# Nanobody substitutions on the strands of a DUF3224 protein

The surface this nanobody covers is a stretch of beta strands and adjoining loops on a DUF3224 domain-containing protein from the Telluria group. The starting binder meets it mainly through its third complementarity-determining region (CDR3), with help from the framework.

Target sequence: MLRASGPFEIAIIPAGAPEKEGRTAIARMALDKQYRGELTAAGKGTMLTAVSDTKGSAAYVAIERVSGTLAGRKGSFVLQHAGTMQGGTSRALITIVPDSGTEELSGITGSLALTVVDGKHFYALVYALGH

Starting nanobody: QVQLVESGGGLVQAGGSLRLSCAASERLDDSYYMGWFRQAPGKEREFVAAISLRGGSTDYADSVKGRFTISRDNNKNTISLQMNSLKPEDTAVYYCAAWKVELVGGVYTGSIHWGQGTQVTVSS

All structures and changes in binding here are computed, not measured. Residues are numbered sequentially along each chain, without an antibody numbering scheme. Each candidate is made from, and compared with, the working design, meaning the best binder so far.

## Y108K

How does the Y108K candidate fare against the target compared with the starting design?

Result: It is predicted to fare far worse. In CDR3, Tyr108 lies against the target's Ile10, Met47, Tyr60 and Leu114, whereas lysine finds no steady partner and the binder shifts position. A charged chain probably suits this largely nonpolar patch poorly.

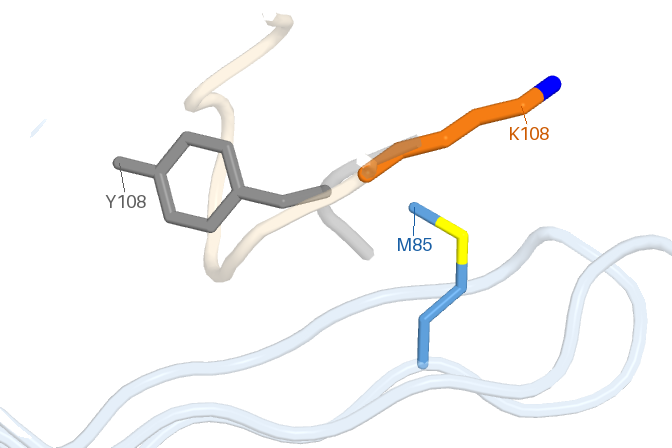
Y108K near target Met85, with the old binder laid onto the new pose, the old side chain gray, the new one orange and target residues blue. Dashes in these pictures mark polar contacts in a single prediction; some don't hold up in repeat predictions, and the text doesn't count them.

## G105P

Is binding impaired by G105P?

Result: Yes, predicted binding is severely impaired. The backbone of CDR3's Gly105 hydrogen-bonds to target Ser90. Proline loses that bond and touches target Leu114, while the binder shifts and its Leu103 leaves target Leu114 and Val116. The rigid ring may distort the loop.

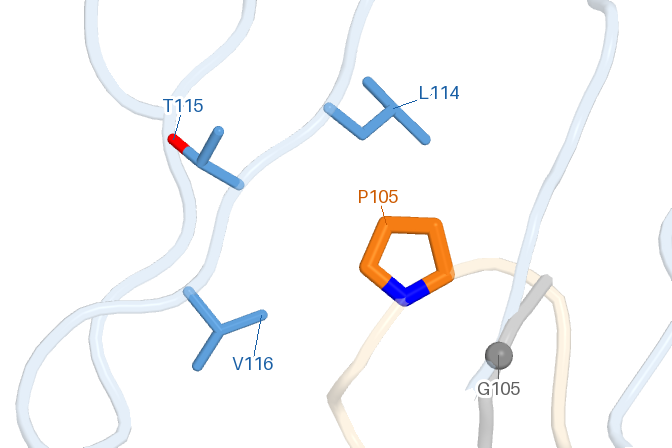
G105P beside target Leu114, Thr115 and Val116, with the old binder laid onto the new pose.

## Y108M

True or false: Y108M would cost the binder some of its binding.

Result: True, much of the predicted binding is lost. Methionine gives up the tyrosine's partners for target Met29, which binder Val101 and Ile112 cease to touch. Being nonpolar is apparently not enough to replace the broad ring.

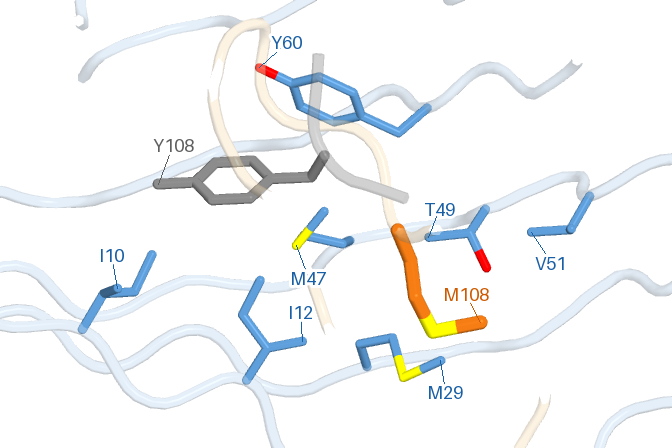
Y108M among target Ile10, Met29, Met47 and Tyr60.

## T109V

Does binding get worse or better with T109V?

Result: Better, according to the prediction. Thr109 in CDR3 only grazes target Ala58 and Met85, while valine settles against Ala58. Exchanging a hydroxyl for a methyl group at similar size probably suits these nonpolar neighbors. T109V enters the working design.

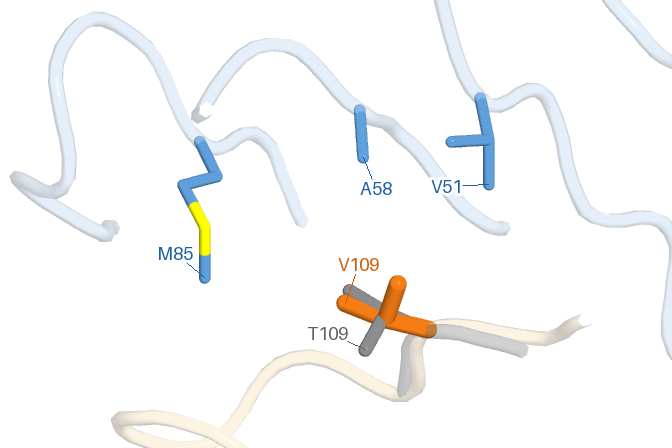
T109V beside target Val51, Ala58 and Met85.

## G110V

How does the G110V candidate compare with the working design?

Result: It is predicted to fare better. Gly110 in CDR3 hardly reaches target Met29, Thr49 and Val51. Valine rests against Met29 and Thr49, plausibly filling space that glycine leaves empty, although binder Val101 loses target Met29 and binder Ile112 loses target Ala27. G110V is carried forward.

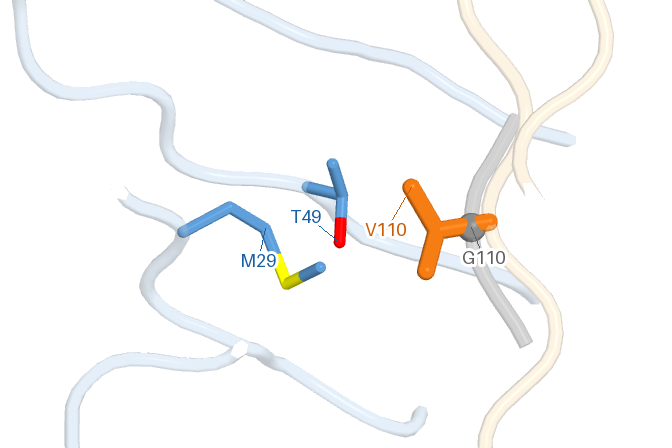
G110V with target Met29 and Thr49.

## V101F

Does V101F impair binding?

Result: No, predicted binding is preserved. Val101 in CDR3 touches target Ile12, and phenylalanine extends along that strand to Ile10 and Ala11. Binder Val109, however, loses target Ala58. The wider reach brings no clear benefit, so valine stays.

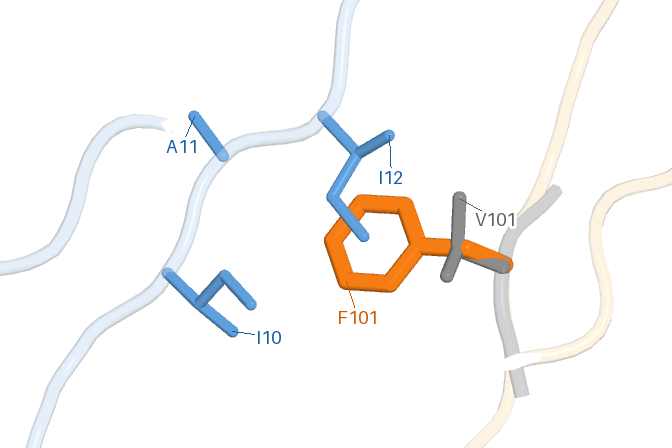
V101F along target Ile10, Ala11 and Ile12.

## V110F

True or false: V110F would weaken the binder's hold on the target.

Result: True, and the predicted loss is large. Phenylalanine keeps target Met29 and Thr49 and adds Pro14 and Ala27. Yet binder Phe37, Ile112 and Trp114 lose target Ile13, Met29 and Pro14, respectively, suggesting that the ring crowds out other parts of the interface.

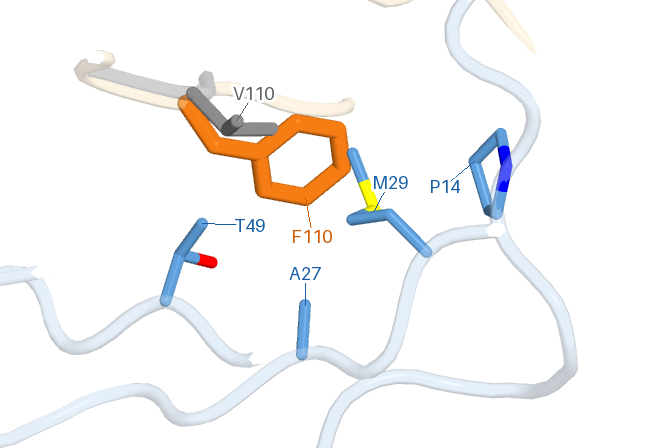
V110F among target Pro14, Ala27, Met29 and Thr49.

## L103V

Is binding worse or better with the L103V candidate?

Result: Worse, the prediction suggests. Leu103 in CDR3 spans target Leu114, Thr115 and Val116. Valine keeps only Val116 of these and picks up target His121. The shorter side chain probably covers this strand less well.

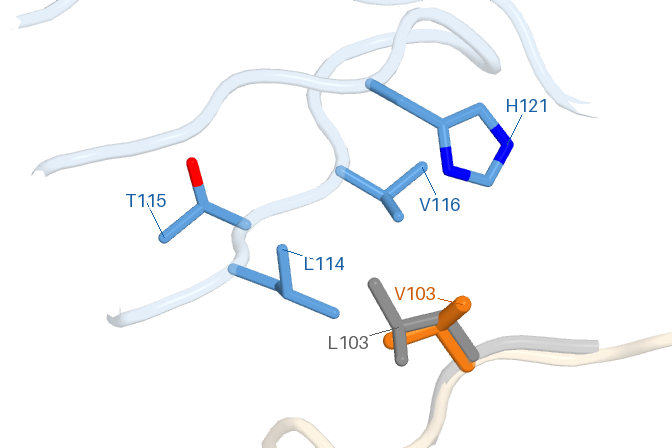
L103V beside target Leu114, Thr115, Val116 and His121.

## V110T

How does V110T fare next to the working design?

Result: It is predicted to fare about equally. Threonine has valine's branched shape, keeps target Met29 and Thr49, and adds a hydrogen bond to Thr49. That bond may only repay the cost of taking a hydroxyl out of water. Valine stays.

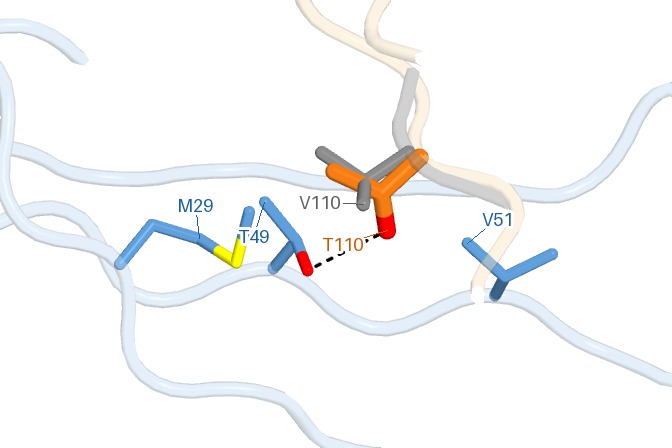
V110T with target Met29, Thr49 and Val51.

## G106S

Is binding impaired by G106S?

Result: Yes, it is predicted to suffer. Gly106 in CDR3 only brushes target Tyr60, Ala92 and Leu114. Serine hydrogen-bonds to the backbone of target Ala92 and, through its own backbone, to target Ser90, while binder Val109 loses target Ala58. These contacts do not readily explain the decline; the loop may need glycine's flexibility.

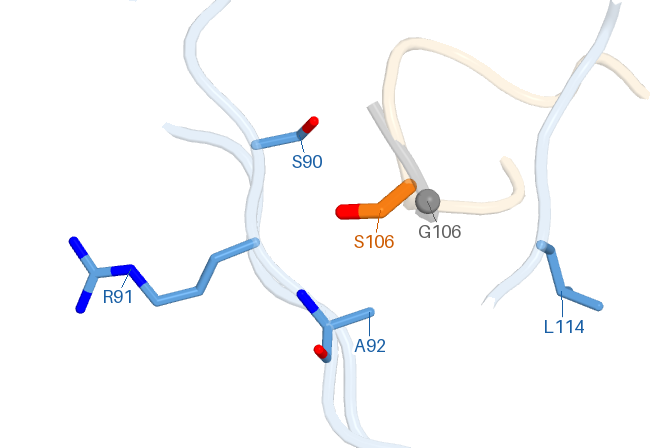
G106S near target Ser90, Arg91, Ala92 and Leu114.

## Y33W, W99F, G105Q and V110Y

True or false: combining Y33W, W99F, G105Q and V110Y would cost some binding.

Result: True, predicted binding falls steeply. In CDR1, Trp33 trades a faint touch on target Ile10 for contact with Ile13. In CDR3, Phe99 loses tryptophan's hydrogen bond to the backbone of target Ile12, Gln105 bonds through its backbone to target Ser90, and Tyr110 spreads to target Pro14 and Ala27. Framework Glu44 also loses its salt bridge to target Arg28. The ring at 110 recalls V110F, but no single substitution can be blamed.

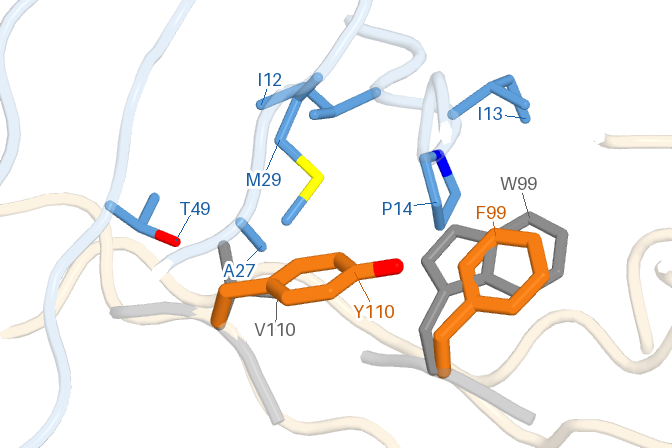
V110Y and W99F with target Ile12, Ile13, Pro14, Ala27, Met29 and Thr49.

## V109I

Does V109I make binding worse or better?

Result: Most likely neither, by the prediction. Val109 now touches both Ala58 and Met85 on the target, and isoleucine keeps only Met85. The extra carbon seems tolerable but unhelpful, and it is not adopted.

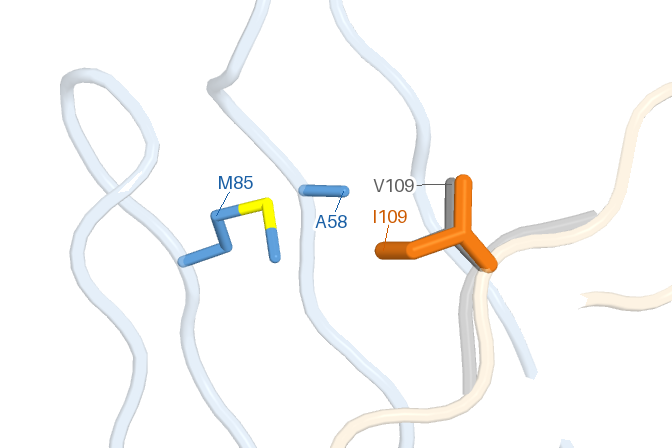
V109I beside target Ala58 and Met85.

## Y108D

How does the Y108D candidate fare relative to the working design?

Result: It is predicted to fare far worse. Aspartate retains target Met47 and Tyr60 but loses Ile10, Ile12 and Leu114. It is probably too short to span the patch, and burying its charge is likely to be costly.

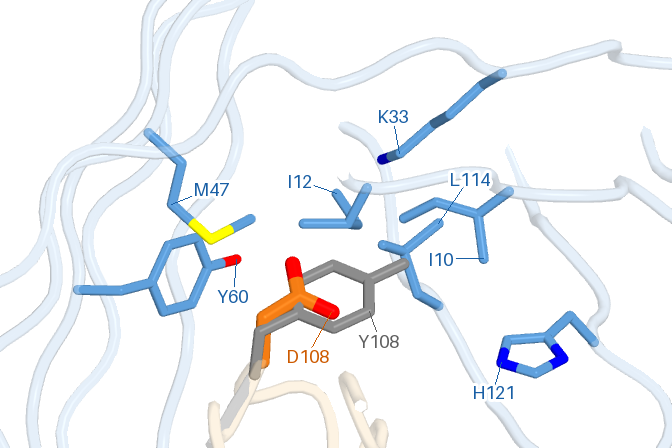
Y108D among target Ile10, Ile12, Met47, Tyr60 and Leu114.

## Y108W

Does binding suffer with Y108W?

Result: No, it is predicted to hold steady. Tryptophan keeps the tyrosine's partners and also reaches target Phe8 and His121. This supports the idea that an aromatic ring matters here, while extra size adds little. Tyrosine stays.

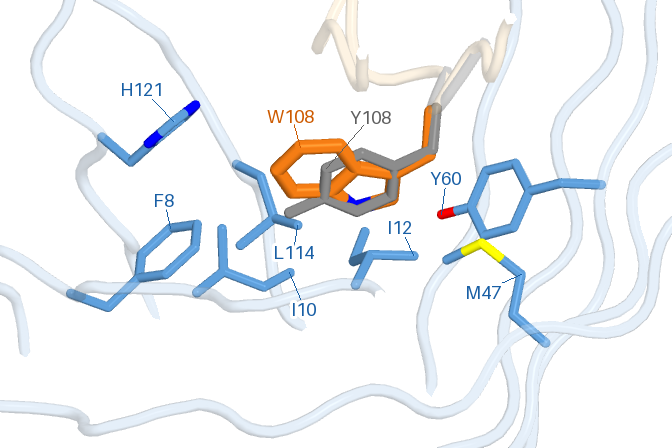
Y108W among target Phe8, Ile10, Ile12, Met47, Tyr60, Leu114 and His121.

## V109L

True or false: V109L would cost the binder some binding.

Result: False; predicted binding is retained at about the same level. Like isoleucine, leucine keeps target Met85 and lets go of Ala58. The position appears to accept several aliphatic shapes, and the working design keeps valine.

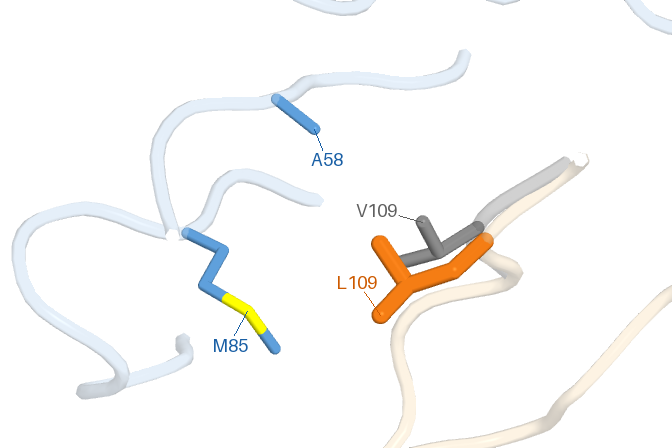
V109L beside target Ala58 and Met85.

## G105Q

Does binding get worse or better with G105Q alone?

Result: Neither, as far as the prediction shows. In the current working design, Gly105 only skims target Ser90. Glutamine hydrogen-bonds to it through both backbone and side chain, but these bonds may simply replace bonds to water. It is not carried forward.

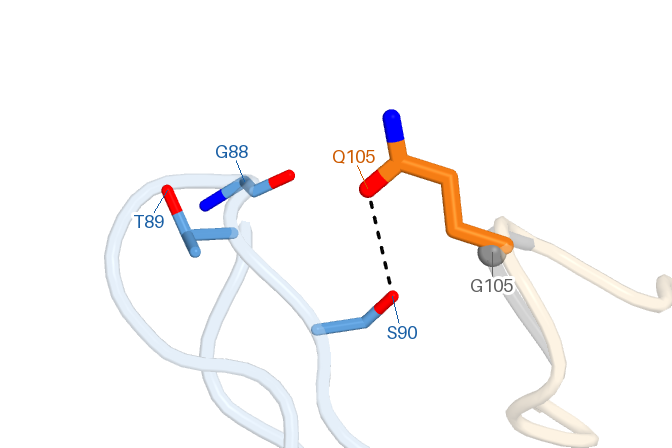
G105Q near target Gly88, Thr89 and Ser90.

## D59R, V101Y, V104I and G105R

How does a candidate with D59R, V101Y, V104I and G105R fare?

Result: It is predicted to fare better than the working design, and all four substitutions are kept. In CDR2, Asp59 scarcely meets target Ile13, whereas arginine lies against it and forms a salt bridge with the oppositely charged target Asp32.

In CDR3, Tyr101 keeps target Ile12, adds Ala11 and hydrogen-bonds to the backbone of Ile10. Ile104 touches target Met85, as valine does. Arg105 hydrogen-bonds to the backbone of target Gly88 and, through its own backbone, to target Ser90. The new polar contacts plausibly help, but their separate effects are unknown.

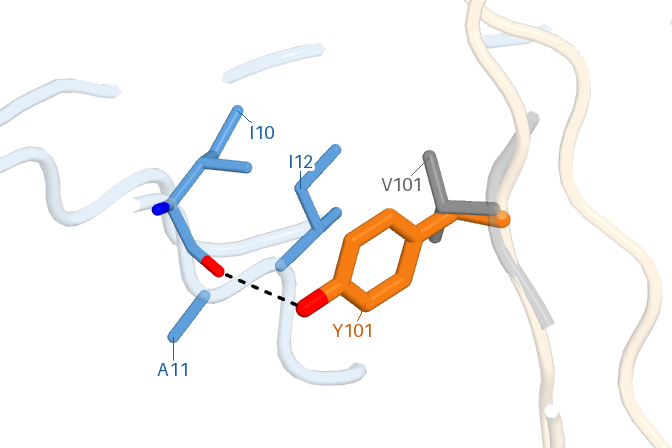
V101Y along target Ile10, Ala11 and Ile12.

## R59L, Y101N, R105G and Y108M

Is binding impaired by R59L, Y101N, R105G and Y108M together?

Result: Yes, predicted binding is greatly impaired. Leu59 keeps target Ile13 but cannot pair with Asp32. Asn101 retains only target Ile12, Gly105 loses the bond to target Gly88, and Met108 loses target Ile10 and Leu114. Y108M is a likely contributor, given its earlier result alone, though the other losses may matter too.

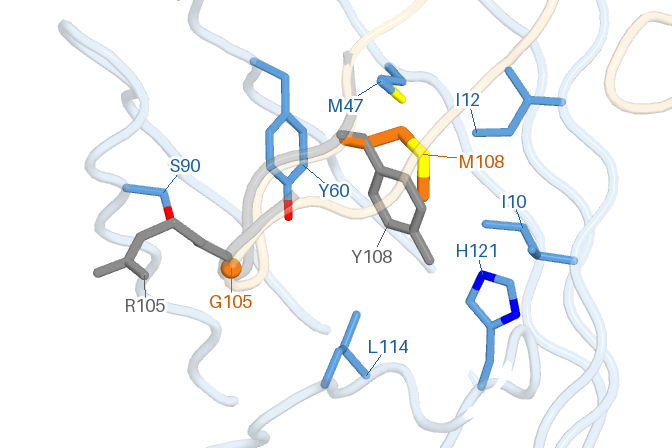
Y108M and R105G with target Ile10, Ile12, Met47, Tyr60, Ser90 and Leu114.

## The design with D59R, V101Y, V104I, G105R, T109V and G110V

The best design overall carries these six substitutions and is predicted to bind far better than the starting nanobody, with a confidently modelled interface.

Final nanobody: QVQLVESGGGLVQAGGSLRLSCAASERLDDSYYMGWFRQAPGKEREFVAAISLRGGSTRYADSVKGRFTISRDNNKNTISLQMNSLKPEDTAVYYCAAWKYELIRGVYVVSIHWGQGTQVTVSS

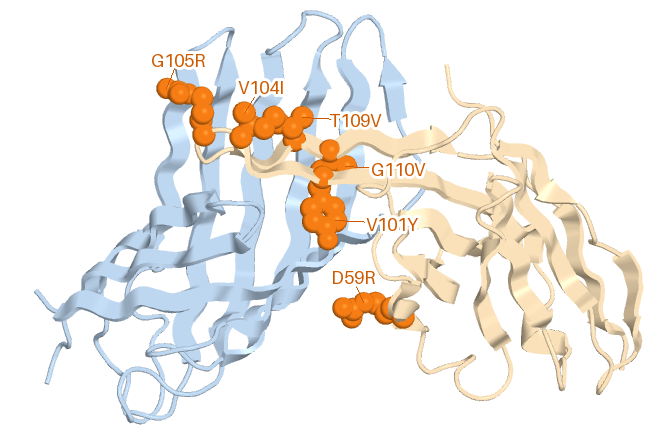
The whole final complex, with the target pale blue, the binder pale orange and side chains that differ from the start as orange spheres.

## What this target wants from a binder

The predictions favor a CDR3 that fits nonpolar side chains closely against the target's strands. Binder position 108 calls for an aromatic ring, tyrosine or tryptophan, over target Ile10, Ile12, Met47, Tyr60 and Leu114. Position 110 suits a small branched residue, valine or threonine, against target Met29 and Thr49. Position 109 accepts valine, isoleucine or leucine, while 103 does better with leucine than valine.

Around this core, the predictions favor binder Arg59, Tyr101, Ile104 and Arg105 as a group, which adds a salt bridge to target Asp32 and hydrogen bonds to the target's backbone. Binder Trp99 and framework Phe37, Phe47 and Trp114 cover the target around Ile13 and Pro14, though none is tested alone.

The predictions argue against lysine, aspartate or methionine at 108, a bulky ring at 110, proline at 105 and serine in place of Gly106. Added contacts alone do not ensure better predicted binding, so judge each side chain also by what its neighbors lose.